An arginine on a loop of the target, a CENP-V/GFA domain-containing protein from Pseudomonadota, marks the site addressed here by an antibody Fv. All structures and binding effects described are computed, and however plausible, none has been measured.

Target sequence: MQTEKTLNGECLCGEVSWKMNGPYEFFGMCQCSRCRKVTGAAFATNLFVKPEQFVWLSGENNRGEFALPSPNTFGNAFCHNCGSRVPRQTSRGWMLLPLGSSIKSPNIKPTLVCPEDHTDWFTRLDEII

Starting Fv: VH: QVQLVQSGAEVKKPGSSVKVSCKASGYTFITGDISWVRQAPGQGLEYLGIIGLLNDKTNYNEKFKGRVTITADKSTSTAYMELSSLRSEDTAVYYCARDFAFSEVPIALMAVWGQGTMVTVSS VL: DVVMTQSPLSLPVTLGQPASISCRSSQSLRLPRDNNFLYWFQQRPGQSPRRLIYEASKRSSGVPDRFSGSGSGTDFTLKISRVEAEDVGVYYCMQAIQDPLTFGQGTKLEIK

A model of the two together, with the target as the first chain:
């Protein structure tokens, strides 16, 4: 269930900050190898919103971006100062927000994406704990 | 469960058009792109094109010389493929297939297929 | 267009024995420091195609582990470690590096 909430987020050093106004379009927990490489973790937690729901509060010009060459649409944006993942606009036009950067933790649950591409050491959190 | 259900078989005359439907269920329609593939009797698979449901962008196989049009109706969760100026060699089973649009990588490409629609072109 | 060439086109196999299908592309399907844009599909008699392998070597959900994919660049192989009766059908490779997407000619696997 999508909510009508505002979320604020920032990178580790605080130079890049943003706000989004709900509702969000999709929240995914993606286990594909590319998401694992850009996060260095077993997955990425990505929130998707329309561009008109998203506002840079600071540091838009302090971001770097990388994109895999065509035919890939995959990429990553990061703060130039601290290296933290920051929001970017996807090739399909939606804003992708790394939800781990939210200042307050929203009470929302992701949909599992690309589960067959998981690492051998992680499939589900409850299998570890 | 994720399903793609296609319209029934059609028999057409040369020079006419056919429009095949592909109704999606078991998921939010906008999250999956729809591609179309055909298979002539006893032959292999041939790609026709794709529609991106988030941005309505289409990409077509040039071989069909503008005869193919792919559309979607989001209110009914249905994609369509229309082939015009039909020839006897267009006799084939036409399939729709789905990928997951939010993955941003082609690992979900053609993961789910419709049952196929036989289109027969004869005079 | 990228040309995909399969061999053999007909593959009779004894039940329980291994099978191997080759797929060659007219250009590399691997971008630098990236996965291969190569897919394998199975079409059982009278059925729609079913994706078996994505990114050259990764099994789709629900595909038995007797199926494996390998290769990189221009040369790819689908292997079935022990052929079962349900494996009868036509197998296709497909490239996704360049539009239009193109398939190999198909390999018809039969039990002899």
């Amino acid at each position: 269930m999508q909510t009508e909430k505002t979320l604020n987020g920032e990178c580790l050093c605080g130079e890049v900050s943003w706000k989004m106004n709900g509702p969000y379009e999709f929240f995914g927990m993606c286990q594909c190898s590319r998401c694992r490489k850009v996060t260095g973790a077993a997955f990425a937690t990505n929130l998707f919103v329309k561009p008109e729901q998203f506002v840079w509060l600071s540091g838009e010009n302090n971001r770097g971006e990388f994109a895999l060459p065509s035919p890939n649409t995959f990429g990553n944006a990061f703060c130039h100062n601290c290296g933290s993942r920051v929001p970017r606009q996807t090739s399909r036009g939606w804003m992708l927000l790394p939800l781990g950067s939210s200042i307050k933790s929203p009470n929302i649950k992701p949909t599992l994406v690309c589960p067959e591409d998981h690492t051998d050491w992680f499939t589900r959190l409850d299998e570890i704990i | 469960q994720v399903q793609l259900v296609q319209s029934g078989a059609e028999v057409k005359k040369p020079g006419s058009s056919v429009k095949v439907s592909c109704k999606a269920s078991g998921y939010t329609f906008i999250t999956g792109d729809i591609s179309w593939v055909r298979q002539a009797p006893g032959q292999g698979l041939e790609y026709l094109g794709i529609i991106g449901l988030l941005n309505d962008k289409t990409n077509y196989n040039e071989k069909f010389k503008g005869r193919v049009t792919i559309t979607a109706d989001k209110s009914t969760s249905t994609a369509y493929m229309e082939l015009s100026s039909l020839r006897s060699e267009d006799t084939a089973v036409y399939y729709c297939a789905r990928d997951f649009a939010f993955s941003e990588v082609p690992i979900a490409l053609m993961a789910v297929w419709g049952q196929g629609t036989m289109v027969t072109v004869s005079s | 267009d990228v040309v995909m060439t399969q061999s053999p086109l007909s593959l009779p196999v004894t039940l329980g024995q291994p099978a191997s299908i080759s797929c060659r592309s007219s250009q590399s399907l691997r971008l630098p420091r990236d996965n291969n844009f190569l897919y394998w599909f199975q079409q059982r008699p009278g059925q729609s195609p079913r994706r078996l392998i994505y990114e050259a070597s990764k099994r789709s959900s629900g595909v038995p582990d007797r199926f494996s994919g390998s290769g990189s660049g221009t040369d790819f192989t689908l292997k079935i470690s022990r052929v079962e009766a349900e494996d009868v059908g036509v197998y296709y490779c497909m490239q996704a590096i360049q539009d239009p997407l193109t398939f190999g000619q198909g390999t018809k696997l039969e039990i002899k």

Numbering is sequential along each chain; binder residues are labelled VH or VL, and unlabelled residues belong to the target. In the starting model the arginine, Arg92, forms a salt bridge with VH Asp33. From CDR-H3, VH Phe102 rests against Phe26, Phe48 and Trp94, while VH Glu104 pairs with Arg88. VL covers Arg34, the loop around Pro71, and the acidic pair Glu116 and Asp117.

In round 1, VL D34L is expected to leave binding about unchanged. The CDR-L1 aspartate forms a salt bridge with target Arg34 and a hydrogen bond with Asn72. Leucine gives these up to lie against Leu68, and VL Phe37 loses contact with Pro71. The new nonpolar contact may offset the losses, and the starting design remains the running best.

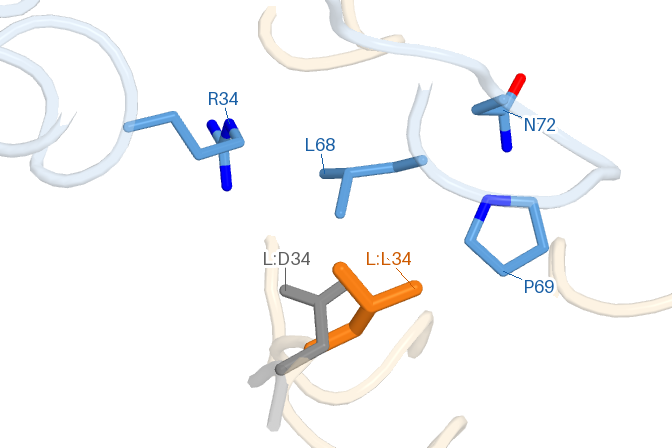
VL D34L, with the old side chain in gray, the new one in orange, and target Arg34, Leu68, Pro69 and Asn72 in blue. Here and below, any dashes link polar atoms that lie close in one sampled model; a bond that most other predictions lack is treated as absent in the text.

The VH G52I variant of round 2 is predicted to bind more tightly than the running best. Glycine at this CDR-H2 position makes no stable target contact, whereas isoleucine reaches Arg92. Arginine has a hydrocarbon stem as well as a charged tip, so added nonpolar packing is a plausible source of the gain. The mutation is carried forward.

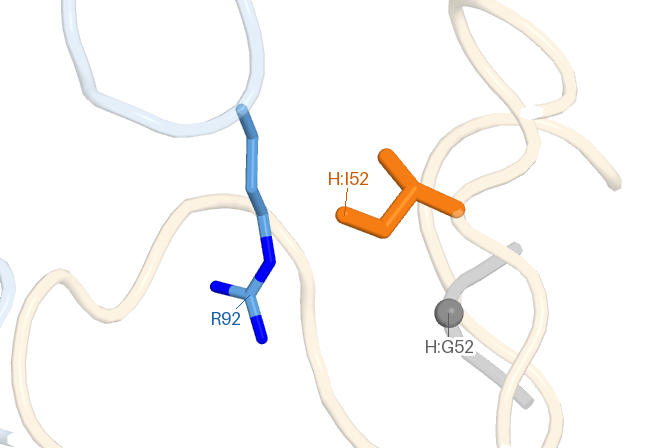
VH G52I beside target Arg92.

With VH S103Y in round 3, the modelled complex seems about as tightly bound. The CDR-H3 serine makes a backbone hydrogen bond to Arg92. Tyrosine keeps it, meets Cys30, Cys35, Phe48 and Phe74, and hydrogen-bonds to Asn46. Meanwhile VH Glu104 trades its backbone hydrogen bond to Thr73 for packing against Thr73 and Ser91. The extra contacts bring no clear benefit, and serine stays.

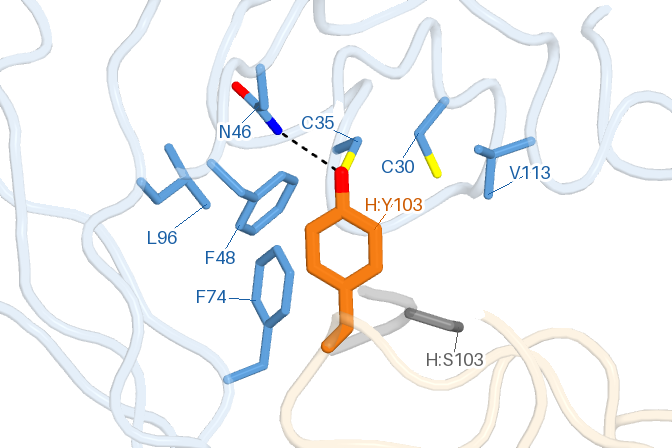
VH S103Y among target Cys30, Cys35, Asn46, Phe48 and Phe74.

Modelled with the target in round 4, the VH S103W variant is seemingly no different as a binder. Tryptophan replaces the backbone bond to Arg92 with packing against Phe26, Cys30, Cys35 and Phe48, and hydrogen bonds to Ser91 and Glu116 appear elsewhere. This region seems to accommodate either aromatic ring without rewarding it, so serine is again retained.

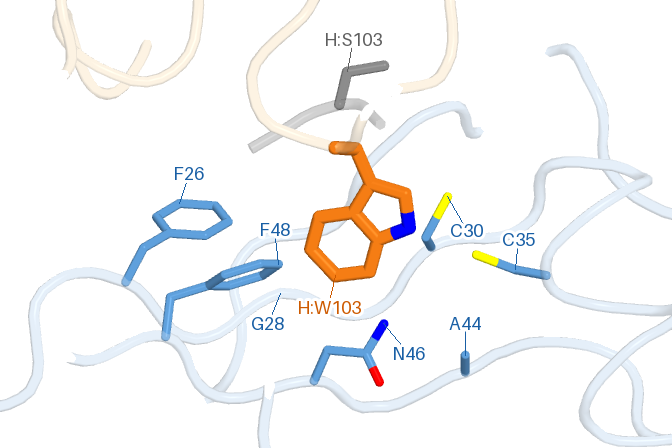
VH S103W among target Phe26, Cys30, Cys35 and Phe48.

When VH I30D is introduced in round 5, the prediction is impaired binding. The CDR-H1 isoleucine lies against Trp94, but aspartate finds no lasting partner. VH Ala101 also loses its backbone hydrogen bond to Arg92, although VH Phe102 gains contact with Glu25. A short, charged side chain is probably a poor cover for the indole ring, and the mutation is dropped.

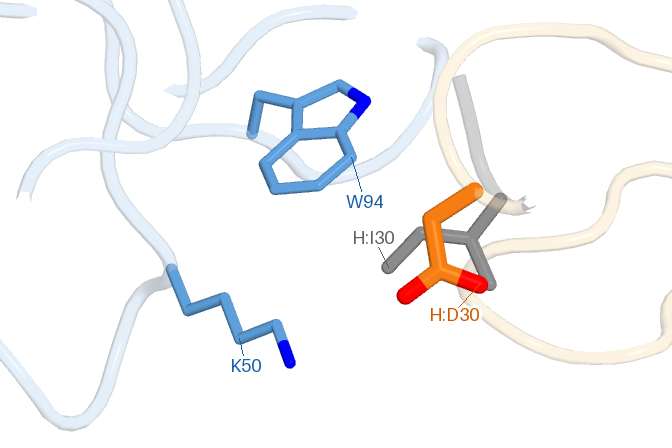
VH I30D with target Lys50 and Trp94.

In round 6, VL S60A is expected to have little effect on binding. Serine and alanine alike only graze Glu116 from this CDR-L2 position, which suggests that the hydroxyl contributes little. The hydrogen bond from VL Asp34 to Asn72 disappears without evident cost. The running best is unchanged.

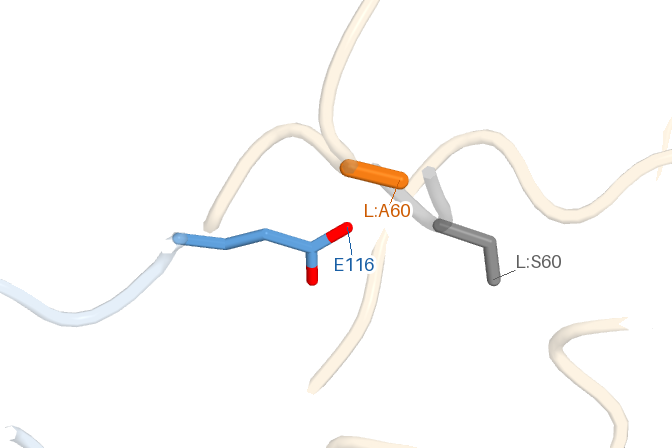
VL S60A near target Glu116.

The VH A101I variant of round 7 is predicted to bind less tightly than the running best. The CDR-H3 alanine makes a backbone hydrogen bond to Arg92; isoleucine packs against that residue instead, while VH Glu104 gains a hydrogen bond to the Ser91 backbone. The branched side chain may crowd the loop where it approaches the target. Alanine is kept.

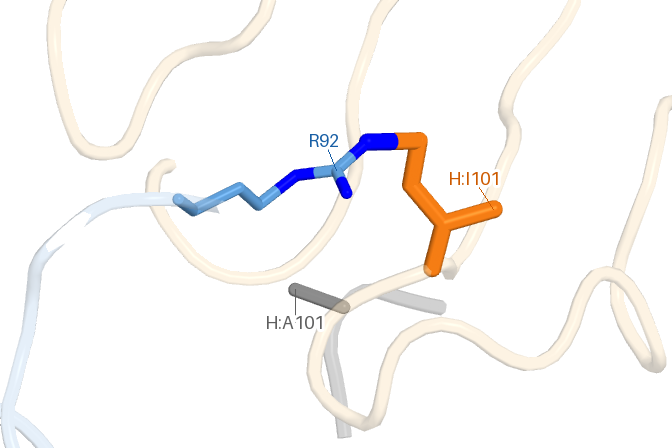
VH A101I at target Arg92, with the previous binder superposed on the new pose.

With VL I97R in round 8, the modelled complex seems more tightly bound. The CDR-L3 isoleucine rests on Pro71, whereas arginine only brushes Ser70 and Pro71. Elsewhere, VH Thr31 and VH Phe102 gain contact with Glu25, while the hydrogen bonds from VH Ala101 to Arg92 and from VL Asp34 to Asn72 are lost. These contacts do not readily explain the gain. The mutation joins VH G52I in the running best.

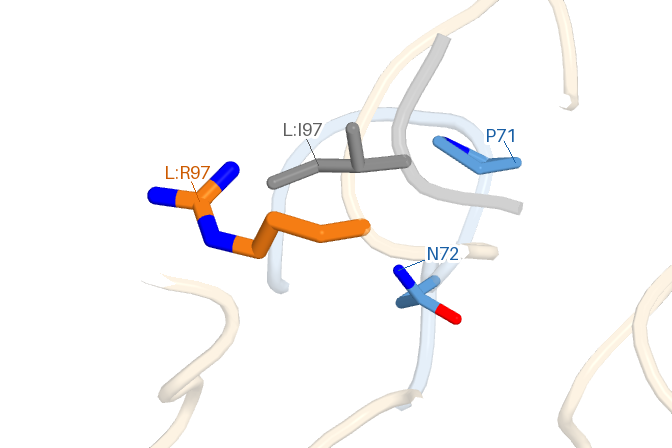
VL I97R beside target Pro71 and Asn72.

In round 9, the modelled VL L31Y variant appears neither a stronger nor a weaker binder. The CDR-L1 leucine contacts Leu68, Pro69 and Asn72, and tyrosine keeps Leu68 and Pro69. VH Asp99 gains a salt bridge with Arg92, and VL Pro32 reaches Leu68. Either side chain apparently covers this target loop adequately, and leucine stays.

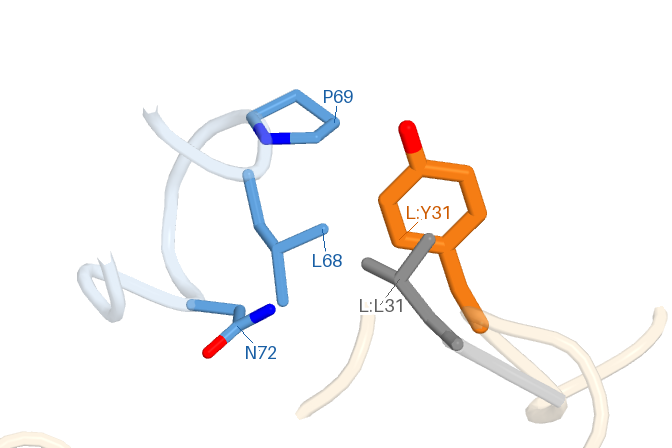
VL L31Y with target Leu68, Pro69 and Asn72.

When VH A101V is introduced in round 10, the prediction is a large loss of binding. In the current running best, the alanine makes only glancing contact with Arg92 and Trp94, whereas valine sits against Arg92. As with isoleucine, added bulk may disturb the fit of CDR-H3, though the contacts do not account for the size of the penalty. The mutation is discarded.

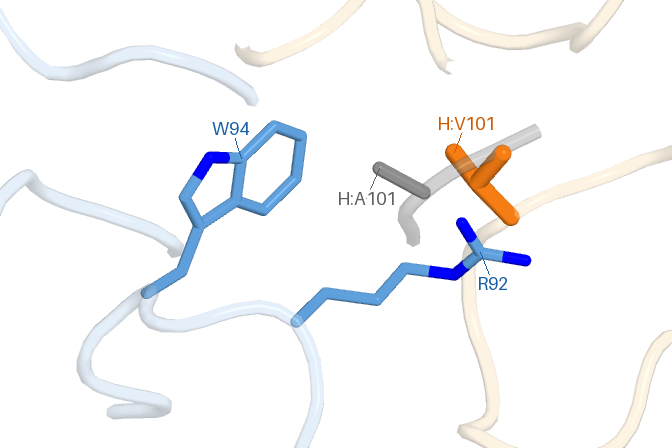
VH A101V with target Arg92 and Trp94.

In round 11, VL P32D is expected to strengthen binding. The CDR-L1 proline has no persistent target contact, while aspartate forms a salt bridge with Arg34 and lies against Leu68. Across the interface, VH Asp99 pairs with Arg92, VH Leu54 reaches Lys50, and VH Ile30 replaces VH Thr31 at Glu25. Placing a carboxylate beside the helix bearing Arg34 and Lys37 probably improves charge complementarity. The mutation is carried forward with VH G52I and VL I97R.

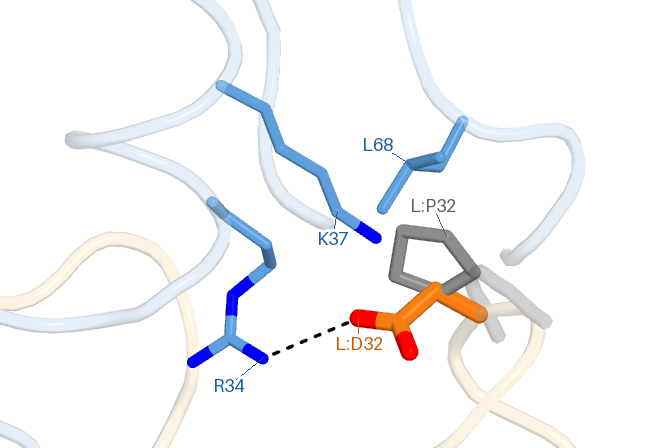
VL P32D with target Arg34, Lys37 and Leu68.

The VH F100D variant of round 12 is predicted to bind about as tightly as the running best. The CDR-H3 phenylalanine contacts Phe26 and makes a backbone hydrogen bond to Arg92, whereas aspartate merely skims Arg92. Among other shifts, VH Ser103 loses its backbone bond to Arg92, and VL Asp32 gains a salt bridge with Lys37 that may compensate in part. Phenylalanine is retained, although its ring appears dispensable.

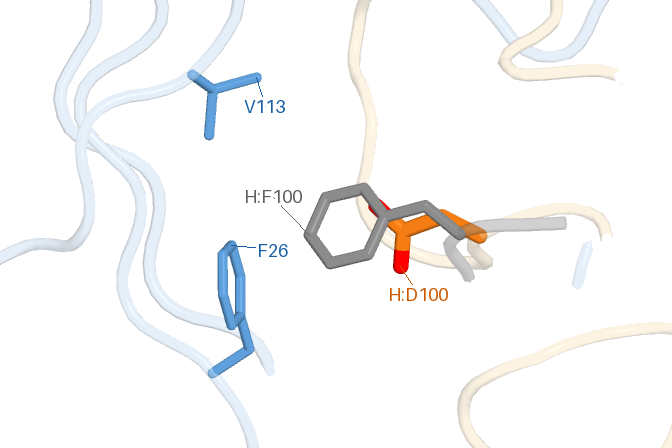
VH F100D with target Phe26 and Val113.

With VH A101L in round 13, the modelled complex seems far more loosely bound. Alanine's light contact with Arg92 and Trp94 gives way to leucine packing against Cys114, and the pose shifts. VH Leu54 leaves Lys50 and Gly93, and VH Ile30 leaves Glu25. New contacts, including a salt bridge from VL Arg51 to Glu116, evidently do not make up the difference. Together with isoleucine and valine, this suggests a position with little room, and alanine stays.

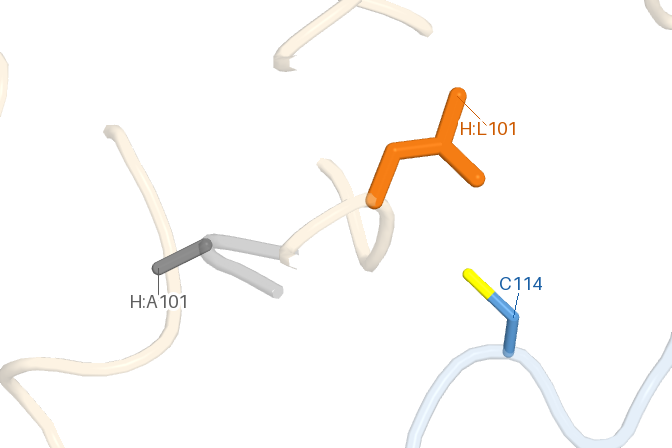
VH A101L at target Cys114, with the previous binder superposed on the new pose.

Modelled in round 14, the VL R97L variant seems to bind much as the running best does. Both arginine and leucine rest on Pro71 in this background. Surrounding changes are mixed: VL Asn35 gains a hydrogen bond to Arg34, for example, while VH Ser103 loses its backbone bond to Arg92. Arginine is kept, but its positive charge does not appear to be required.

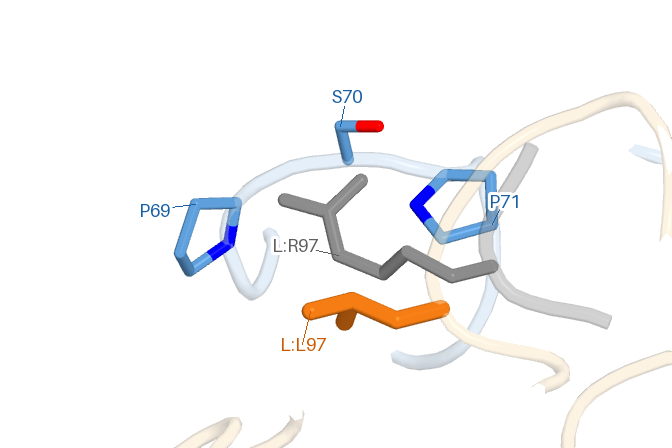
VL R97L beside target Pro69, Ser70 and Pro71.

When VH L54V is introduced in round 15, the prediction is weaker binding. The CDR-H2 leucine spans Lys50, Gly93 and Trp94, and the shorter valine no longer reaches Lys50. VH Phe100 and VH Ser103 also lose their backbone hydrogen bonds to Arg92, although VL Arg97 gains one to Ser70. Leucine's reach may help seat VH on the Arg92 loop, and it is retained.

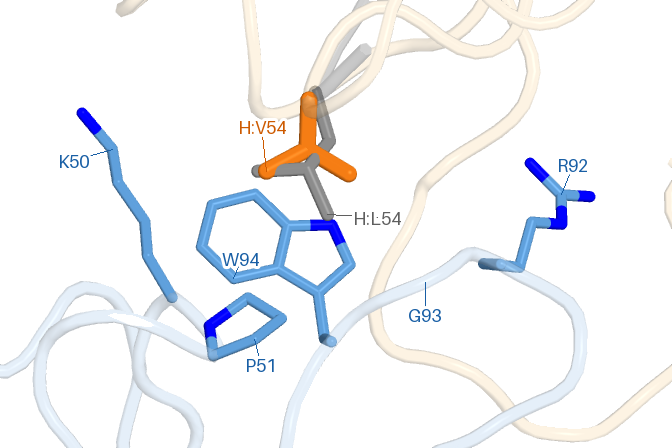
VH L54V with target Lys50, Arg92, Gly93 and Trp94.

The best design overall is that of round 11, which combines VH G52I with VL P32D/I97R. It is predicted to bind far better than the starting Fv, and its interface is modelled with confidence.

Final Fv: VH: QVQLVQSGAEVKKPGSSVKVSCKASGYTFITGDISWVRQAPGQGLEYLGIIILLNDKTNYNEKFKGRVTITADKSTSTAYMELSSLRSEDTAVYYCARDFAFSEVPIALMAVWGQGTMVTVSS VL: DVVMTQSPLSLPVTLGQPASISCRSSQSLRLDRDNNFLYWFQQRPGQSPRRLIYEASKRSSGVPDRFSGSGSGTDFTLKISRVEAEDVGVYYCMQARQDPLTFGQGTKLEIK

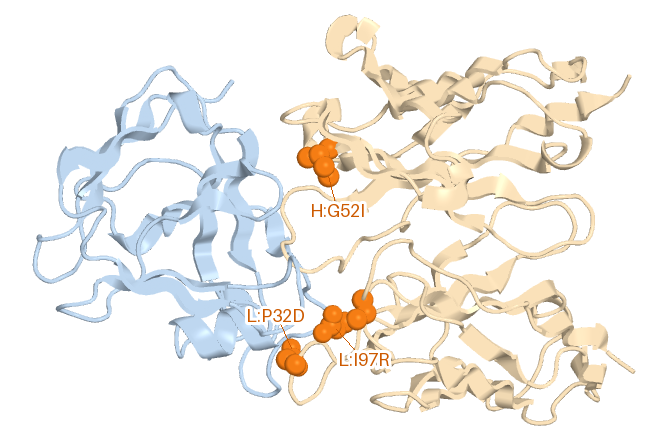
The final complex, with the target in pale blue, the binder in pale orange, and the side chains introduced by VH G52I and VL P32D/I97R as orange spheres.

The predictions favor a binder that surrounds Arg92 with charge, backbone hydrogen bonds and nonpolar packing. In the final model, VH Asp33 and VH Asp99 supply the salt bridges, VH Phe100 and VH Ser103 the backbone bonds, and VH Ile52 the packing. Around Trp94, they favor hydrophobic side chains with enough reach, namely VH Ile30 and VH Leu54, and opposite target Arg34 an acidic one, VL Asp32. VH Phe102 on the aromatic patch, VH Glu104 at Arg88 and VL Lys58 at Asp117 also carry the modelled interface, although no mutation tests them.

Above all, the predictions argue against enlarging VH Ala101 to a bulkier aliphatic residue, and also against aspartate at VH 30 or shortening VH Leu54 to valine. At VL 97, arginine is favored over isoleucine, though leucine does about as well in the final background. The substitutions tried at VH 100, VH 103, VL 31, VL 34 and VL 60 are tolerated without gain, and the aromatic residues at VH 103 show that more contact alone need not raise predicted affinity.